Substitutions in a minibinder against a C_GCAxxG_C_C family protein

The starting design is a 93-residue helical minibinder that rests its second helix, with some support from its third, against a C_GCAxxG_C_C family protein from Bacteroidota. All structures and binding effects described here come from computation, not measurement.

Target: MKKSEKVLTYFNNSFNCAQSVFTTFGPELGLNEDECLKIACAFGAGMGKQQHVCGAVSGALMVLGAKFGKTLHEDESKKEFTYKKTEEFLHEFESQNGSIHCFELLHCLNMNIEQDEIKIHEQGLYETVCEKAIKGAVEITERLISKE

Starting design: GRRRRRRRRRRRRRLVRRKFRYVKRLLKKAKEIVKNANKDVKELAEFQLKVMERYAELMEEASEEGNDSRALKYFNKAEKFYRLIVKAFKDSQ

Computed backbone of the complex, before any changes:
């Protein structure tokens, strides 16, 4: 199954963008699926419905950390490498989607205001915008972790 | 004092009105750029224009509510998206 299809199995099963993206990769990197879901949960809806950084972006950054991140017995070069990969992801994601922020991606509609939430649903933005974002995040992430 | 606060508020409102006229001019330019965008960048440019329009609307709303500081913040966001639209167009040339 392609990662872009696997991510939708989580997203369509009531998990948010961050949970879906991170957990698509986490188990293959040796992480427990349940723990991936728990850790990423707070980052959905742009960090707890605050519509800041898109959950697809946050989830991908967790993957980069799991793959490349510096741990206790490693030197600073691992951290610097992870930052470089993070910068590459952010540039590619923003170039493809026009923004890394949930608010802007959802056309500056505030999901915490009932009238705007209705518009998000009526316009199908969760299905069109958010599904595009998580699939794009998975594709970029897959390229970045496959090169090394 | 009270007189000094009234002068600052008046100056800030004049700045906000000047910036809003400027962002409306930028919107006209952005619409023309997007109209002429080639197929490869047209969808992205249309998204960027929609966000720019939304920030201009939010700027106007904040100004009408008397919140000039928030209005200027939205102006900066709208101007950022104008620059993104121009960049997308140049990158497609």
């Amino acid at each position: 199954m392609k990662k872009s299809e696997k991510v939708l199995t989580y997203f369509n099963n009531s998990f948010n963008c961050a949970q879906s993206v991170f957990t698509t990769f986490g188990p293959e990197l040796g992480l427990n699926e349940d723990e991936c879901l728990k850790i990423a949960c707070a980052f959905g809806a742009g960090m707890g419905k605050q519509q800041h950084v898109c959950g697809a972006v946050s989830g991908a950054l967790m993957v980069l950390g799991a793959k490349f991140g510096k741990t206790l017995h490693e030197d600073e070069s691992k951290k610097e490498f992870t930052y470089k990969k993070t910068e590459e992801f952010l540039h590619e994601f923003e170039s493809q989607n026009g923004s890394i922020h949930c608010f802007e991606l959802l056309h500056c509609l505030n999901m915490n205001i009932e009238q705007d939430e209705i518009k998000i649903h009526e316009q199908g933005l969760y299905e069109t915008v958010c599904e595009k974002a998580i699939k794009g995040a998975v594709e970029i992430t897959e390229r970045l972790i496959s090169k090394e | 004092g009270r007189r000094r606060r009234r002068r600052r508020r008046r100056r800030r409102r004049r700045l906000v009105r000047r910036k809003f006229r400027y962002v409306k001019r930028l919107l006209k330019k952005a619409k023309e750029i997007v109209k002429n965008a080639n197929k490869d960048v047209k969808e992205l440019a249309e998204f960027q224009l929609k966000v720019m329009e939304r920030y201009a609307e939010l700027m106007e709303e904040a100004s009408e509510e008397g919140n000039d500081s928030r209005a200027l913040k939205y102006f900066n966001k709208a101007e950022k998206f104008y620059r993104l639209i121009v960049k997308a167009f140049k990158d497609s040339q």

The site centers on a short target helix carrying F103, E104 and L105, flanked by loops containing G98 and S99 on one side and H107 and C108 on the other. Binder F47 lies across target N97, G98, E104, L105 and H107. Binder K50 leans on target H107, and binder R54 packs against target C108 while hydrogen bonding to the backbone of both. Binder Y55 covers target F103, E104 and C108 and hydrogen bonds to E104. Binder V51 and F81 also meet target E104, and binder L58 meets target F103.

Each variant is made from, and compared with, the best design so far, called the working design. Substitutions are always in the binder, and target residues are labeled as such.

Following F47V, K50D and V51I, predicted binding is essentially unaltered. Valine only grazes target N97 and G98, D50 nearly loses target H107, and I51 stays on target E104. New contacts may compensate, as L44 reaches target S95 and Q48 hydrogen bonds to the target G98 backbone. The starting design is retained.

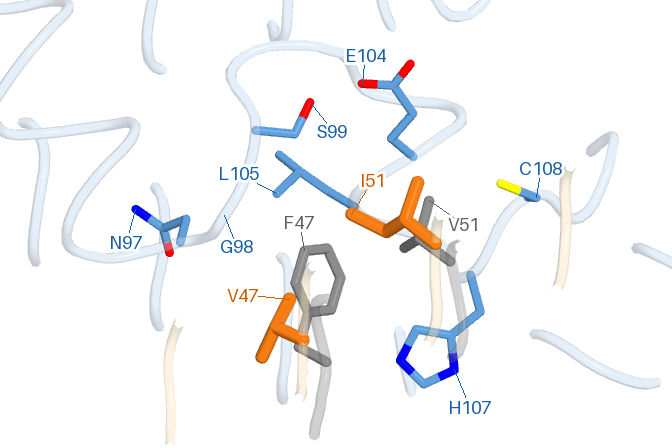
F47V and V51I near target N97, G98, E104 and H107, with old side chains in gray, new ones in orange and target residues in blue. Each close-up shows one of several predicted models, with close polar atoms joined by dashes; the text follows the consensus of the predictions, so the two can differ.

The R3Y, R5Y, K50I variant is predicted to bind the target better. Positions 3 and 5, in the first helix, make no steady contact before or after. Isoleucine packs against target H107 as lysine did, and may offer the ring a firmer, uncharged surface, although its effect cannot be separated from that of the tyrosines. This variant becomes the working design.

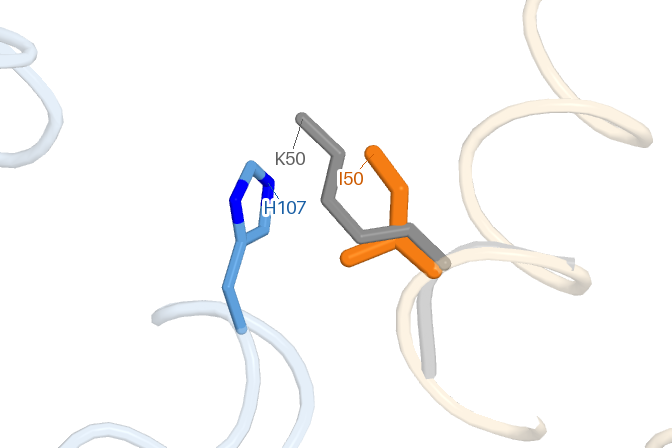
K50I beside target H107.

For the I50V, R54N, K80D variant, the modeled interface binds worse. The smaller valine still meets target H107. Asparagine stays against target C108, but its backbone hydrogen bond goes to target H107 instead of C108. D80 gives up a faint contact with target E94, and F47 loses one with target S99. A new salt bridge from K77 to target E104 is apparently not enough to compensate, and the variant is set aside.

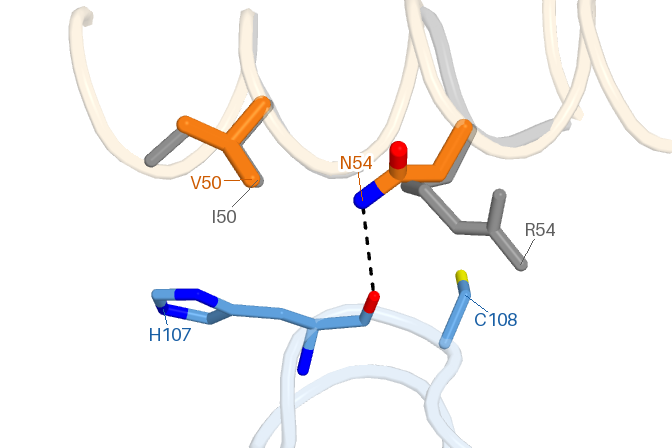
R54N and I50V with target H107 and C108.

Following L44Q, F47Y and L58I, predicted binding is sharply reduced. The binder can no longer be placed reliably, so its new contacts are unknown. Previously, L44 skimmed target S95 through G98, F47 lay at the center of the site, and L58 met target F103. Added polarity or altered shape could disturb that fit, but no single cause can be assigned.

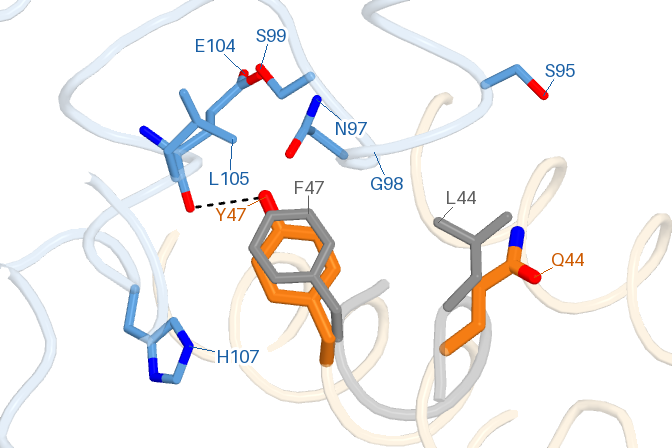
F47Y and L44Q near target S95, G98, E104 and H107.

The R9A, Q48L, R70L variant is expected to bind the target better. Q48 had no steady contact, whereas leucine packs against target G98, where the absence of a side chain lets a nonpolar group approach the backbone. K77 also gains a salt bridge to target E104, while F47 loses target S99. Positions 9 and 70 remain off the interface. Q48L is the most direct explanation, though it is not isolated, and all three substitutions enter the working design.

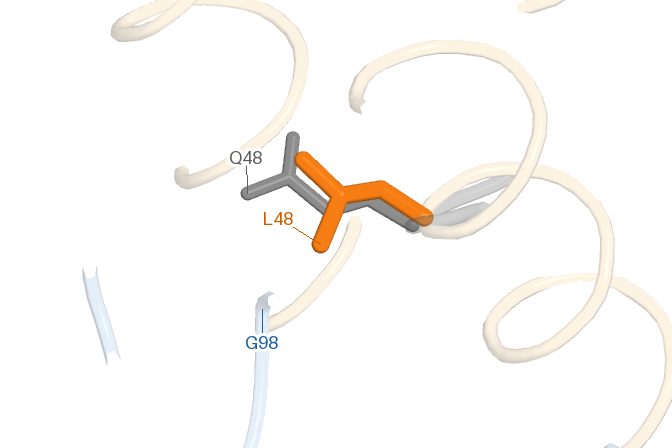
Q48L beside target G98.

For the I50K, K80R, F81Y variant, the computed interface binds far worse. R80 forms a salt bridge with target E94, and the Y81 hydroxyl adds hydrogen bonds to target E104 and the G98 backbone. However, K77 loses its bridge, and lysine again faces target H107. The new polar contacts may not repay the cost of shedding water, and the working design is unchanged.

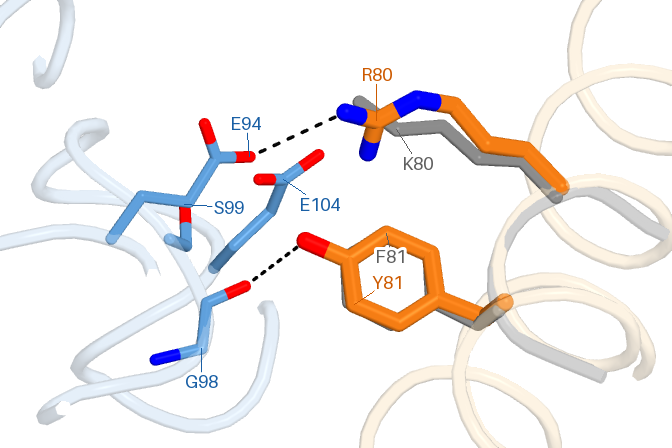
F81Y and K80R with target E94, G98, S99 and E104.

Following R2H, R4P and K39E, predicted binding is about the same. Positions 2 and 4 in the first helix and position 39 in a loop have no steady target contact in either form, consistent with their tolerating even a proline and a charge reversal. The substitutions are not kept.

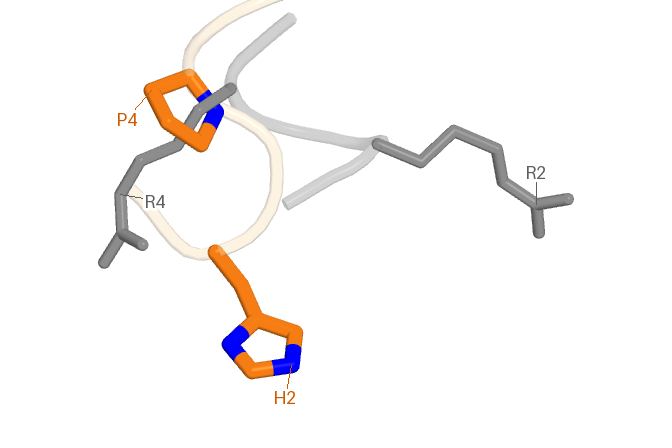
R2H and R4P, with the old binder laid onto the new pose and no target residue close enough to draw.

The M59I, F81T, L84K variant is predicted to bind the target about as well. Threonine gives up the packing of F81 against target E104, and the K77 bridge disappears. K84, replacing a leucine that only brushed target G98, hydrogen bonds to that residue's backbone and pairs with target E94. Position 59 stays out of contact. Gains and losses seem to balance, and the working design stands.

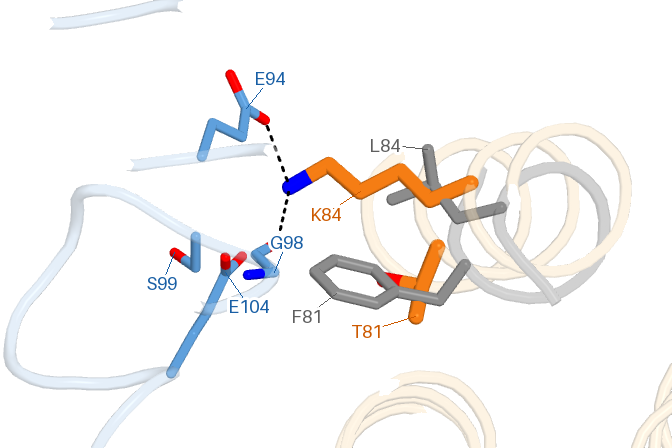
L84K and F81T with target E94, G98, S99 and E104.

For the Y55R, L58F, K77R variant, the modeled interface binds worse. R55 and R77 both form salt bridges with target E104, but position 55 loses target C108, which F58 now reaches alongside target F103. K80 gains a bridge to target E94, while E43 loses one to target K132. Extra charge pairing appears a poor exchange for the broad tyrosine ring, and the variant is dropped.

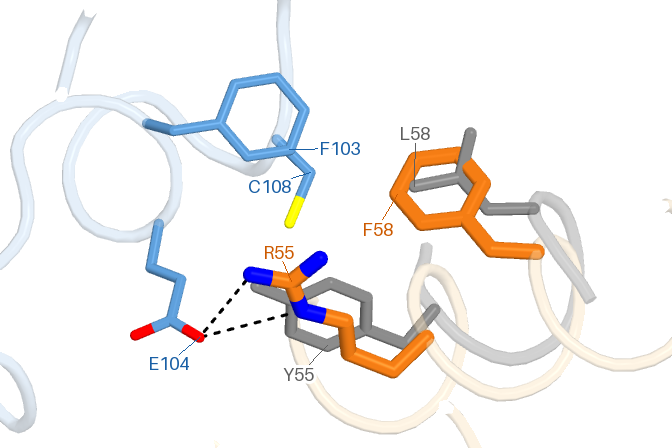
Y55R and L58F with target F103, E104 and C108.

Following F47W, I50M and R54N, computed binding is greatly reduced. Despite its size, tryptophan loses target N97 and H107. M50 stays on target H107, and N54 again shifts the backbone hydrogen bond from target C108 to H107. L48 leaves target G98 and the E43 bridge breaks, suggesting that the larger ring unsettles the helix.

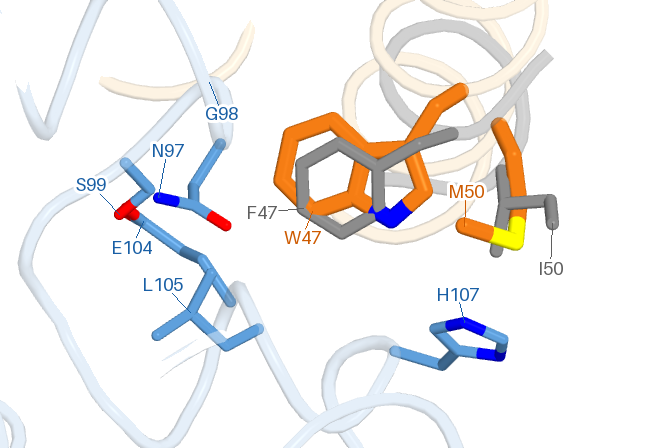
F47W and I50M with target N97, G98, E104, L105 and H107.

The L44F, F47L, L48T variant is expected to bind the target far worse. F44 packs against target S95, Q96 and G98, and K80 pairs with target E94. Yet L47 only brushes target H107 and K132, and T48 has no steady hold on target G98. Gains at the edge apparently cannot replace packing at the center.

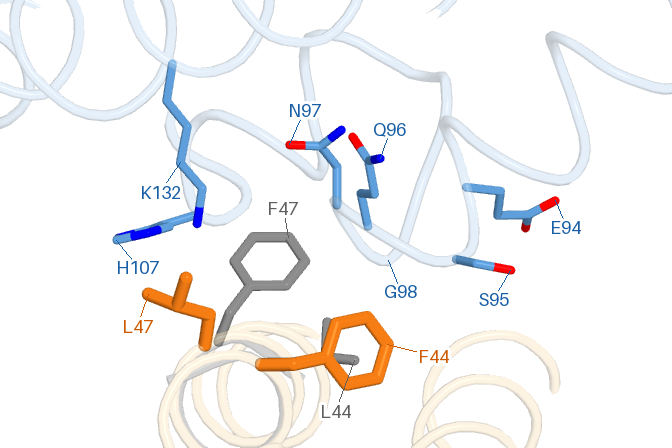
F47L and L44F with target S95, Q96, G98, H107 and K132.

For the E43D, R54K, Y55I variant, the predicted interface binds much worse. The shorter aspartate fails to reach target K132. Lysine stays against target C108 but lacks arginine's hydrogen bond to its backbone, and isoleucine keeps only a slight contact with C108, giving up target F103 and E104. K80 gains a bridge to target E94, but any of these losses could outweigh it.

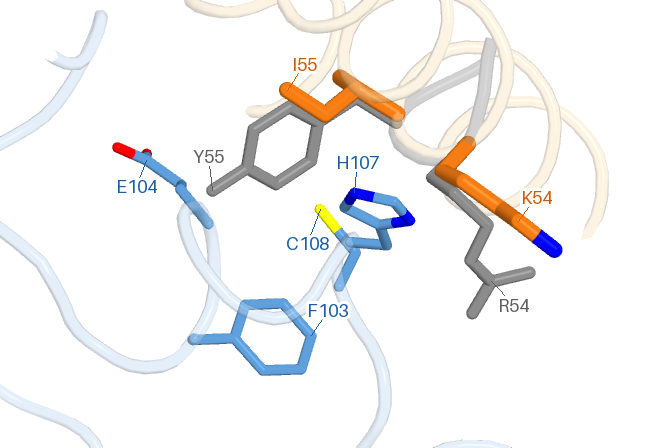
R54K and Y55I with target F103, E104, H107 and C108.

Following F47R, I50H and V51Y, modeled binding is strongly reduced. The binder adopts a different pose, in which R47 hydrogen bonds to the target H107 backbone, packs against target L109 and lies near the like charge of target K119. H50 has no steady contact, and Y51 meets target F103 and C108 instead of E104. Added charge and bulk seem incompatible with the original fit.

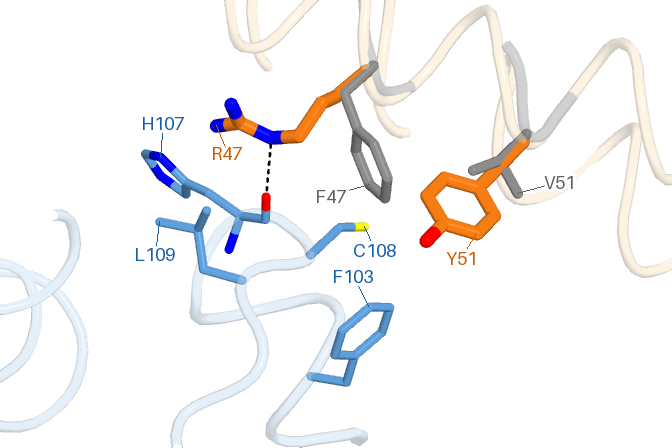
F47R and V51Y with target F103, H107, C108 and L109, the old binder laid onto the new pose.

The F47M, I50Q, R54S variant is predicted to bind the target far worse. Of the phenylalanine's partners, methionine keeps only target N97. Q50 remains on target H107, and S54 touches target C108 but hydrogen bonds to the H107 backbone. L44 gains target S95, probably too little to replace the broad coverage of a flat ring.

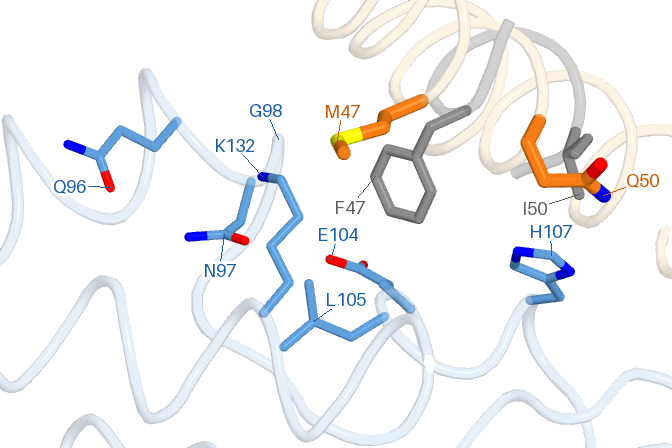
F47M and I50Q with target N97, G98, E104, L105 and H107.

For the L48D, L58V, F81Y variant, the computed interface binds much worse. Aspartate scarcely reaches target G98, and valine no longer meets target F103. Y81 again hydrogen bonds to target E104, but the E43 and K77 bridges are lost, and F47 trades target N97 for S99. Weaker nonpolar packing on both sides of the site is a plausible cause.

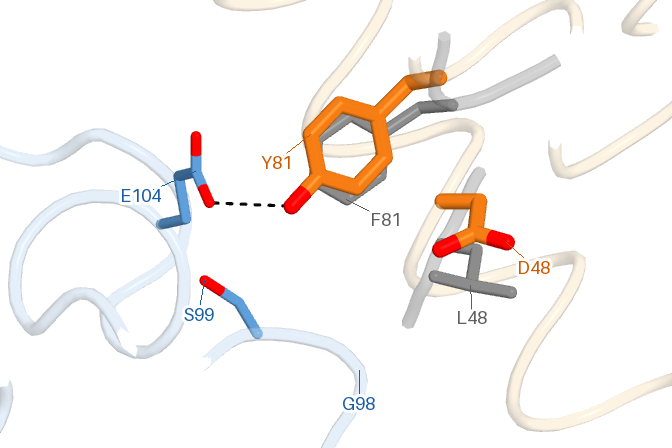
F81Y and L48D with target G98, S99 and E104.

Following F47V, Y55T and K77I, predicted binding is greatly reduced. No dependable placement of the binder emerges. The substitutions remove both central rings and the charge at 77, all of which engaged target E104. F47V was tolerated earlier in another background, so it may not explain the result alone.

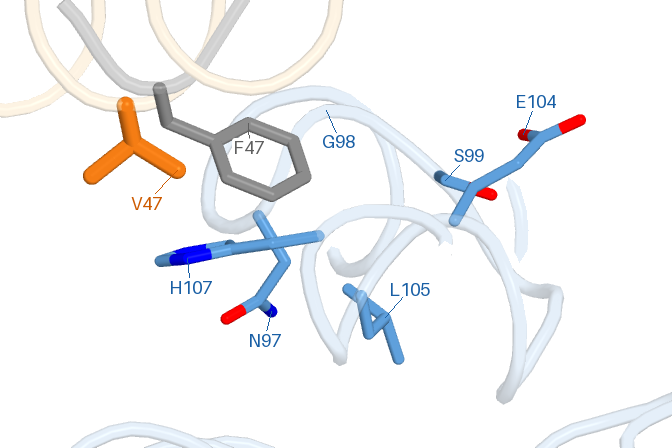
F47V near target N97, G98, E104, L105 and H107.

The F47W, L48F, K77N variant is expected to bind the target far worse. Tryptophan here retains the phenylalanine's partners and adds a hydrogen bond to target H107, while F48 stays on target G98. N77 loses target E104, and E43 loses target K132. Crowding by adjacent large rings is possible, but the contacts do not fully explain so large a decline.

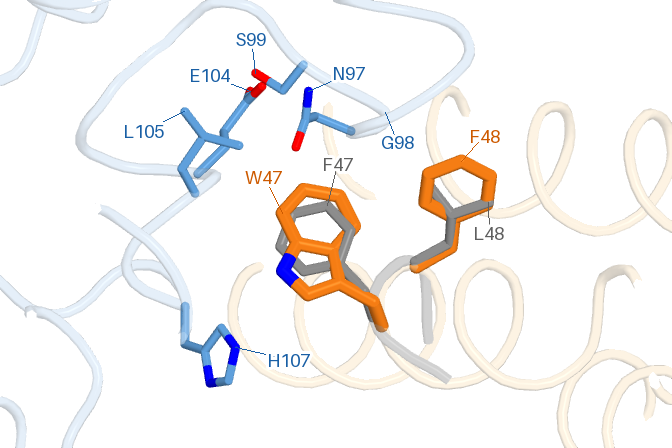
F47W and L48F with target N97, G98, E104, L105 and H107.

The best design overall therefore carries R3Y, R5Y, R9A, Q48L, K50I and R70L. It is predicted to bind far better than the starting design, and its interface is modeled with confidence.

Final design: GRYRYRRRARRRRRLVRRKFRYVKRLLKKAKEIVKNANKDVKELAEFLLIVMERYAELMEEASEEGNDSLALKYFNKAEKFYRLIVKAFKDSQ

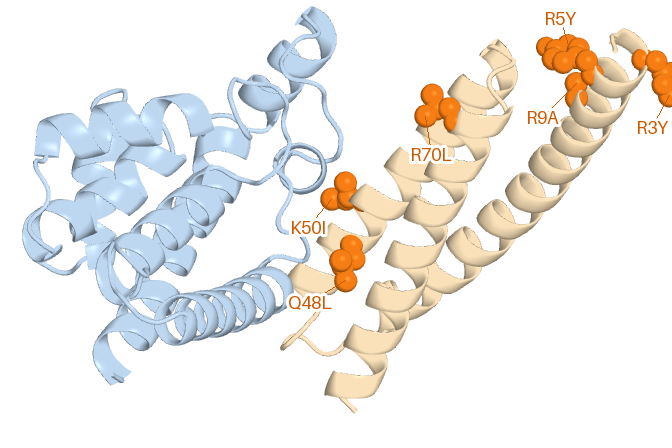
The final complex, with the target in pale blue, the binder in pale orange and side chains that differ from the start as orange spheres.

For this target, the predictions favor close nonpolar packing along the binder's second helix: phenylalanine at 47 across the center, leucine at 48 on target G98, isoleucine at 50 on target H107, a compact side chain at 51 on target E104, and leucine at 58 on target F103. They also favor arginine at 54 for the target C108 backbone and tyrosine at 55, which both covers the surface and hydrogen bonds to target E104. E43 and K77 add salt bridges to target K132 and E104, although the K77 bridge and F81 packing appear replaceable.

The predictions generally disfavor replacing the ring at 47, placing polar residues at 48 or 50, shortening 54, removing the ring at 55, introducing tyrosine at 81, and trading central packing for extra polar contacts. Because substitutions were always made in groups, each preference for a single position remains an inference.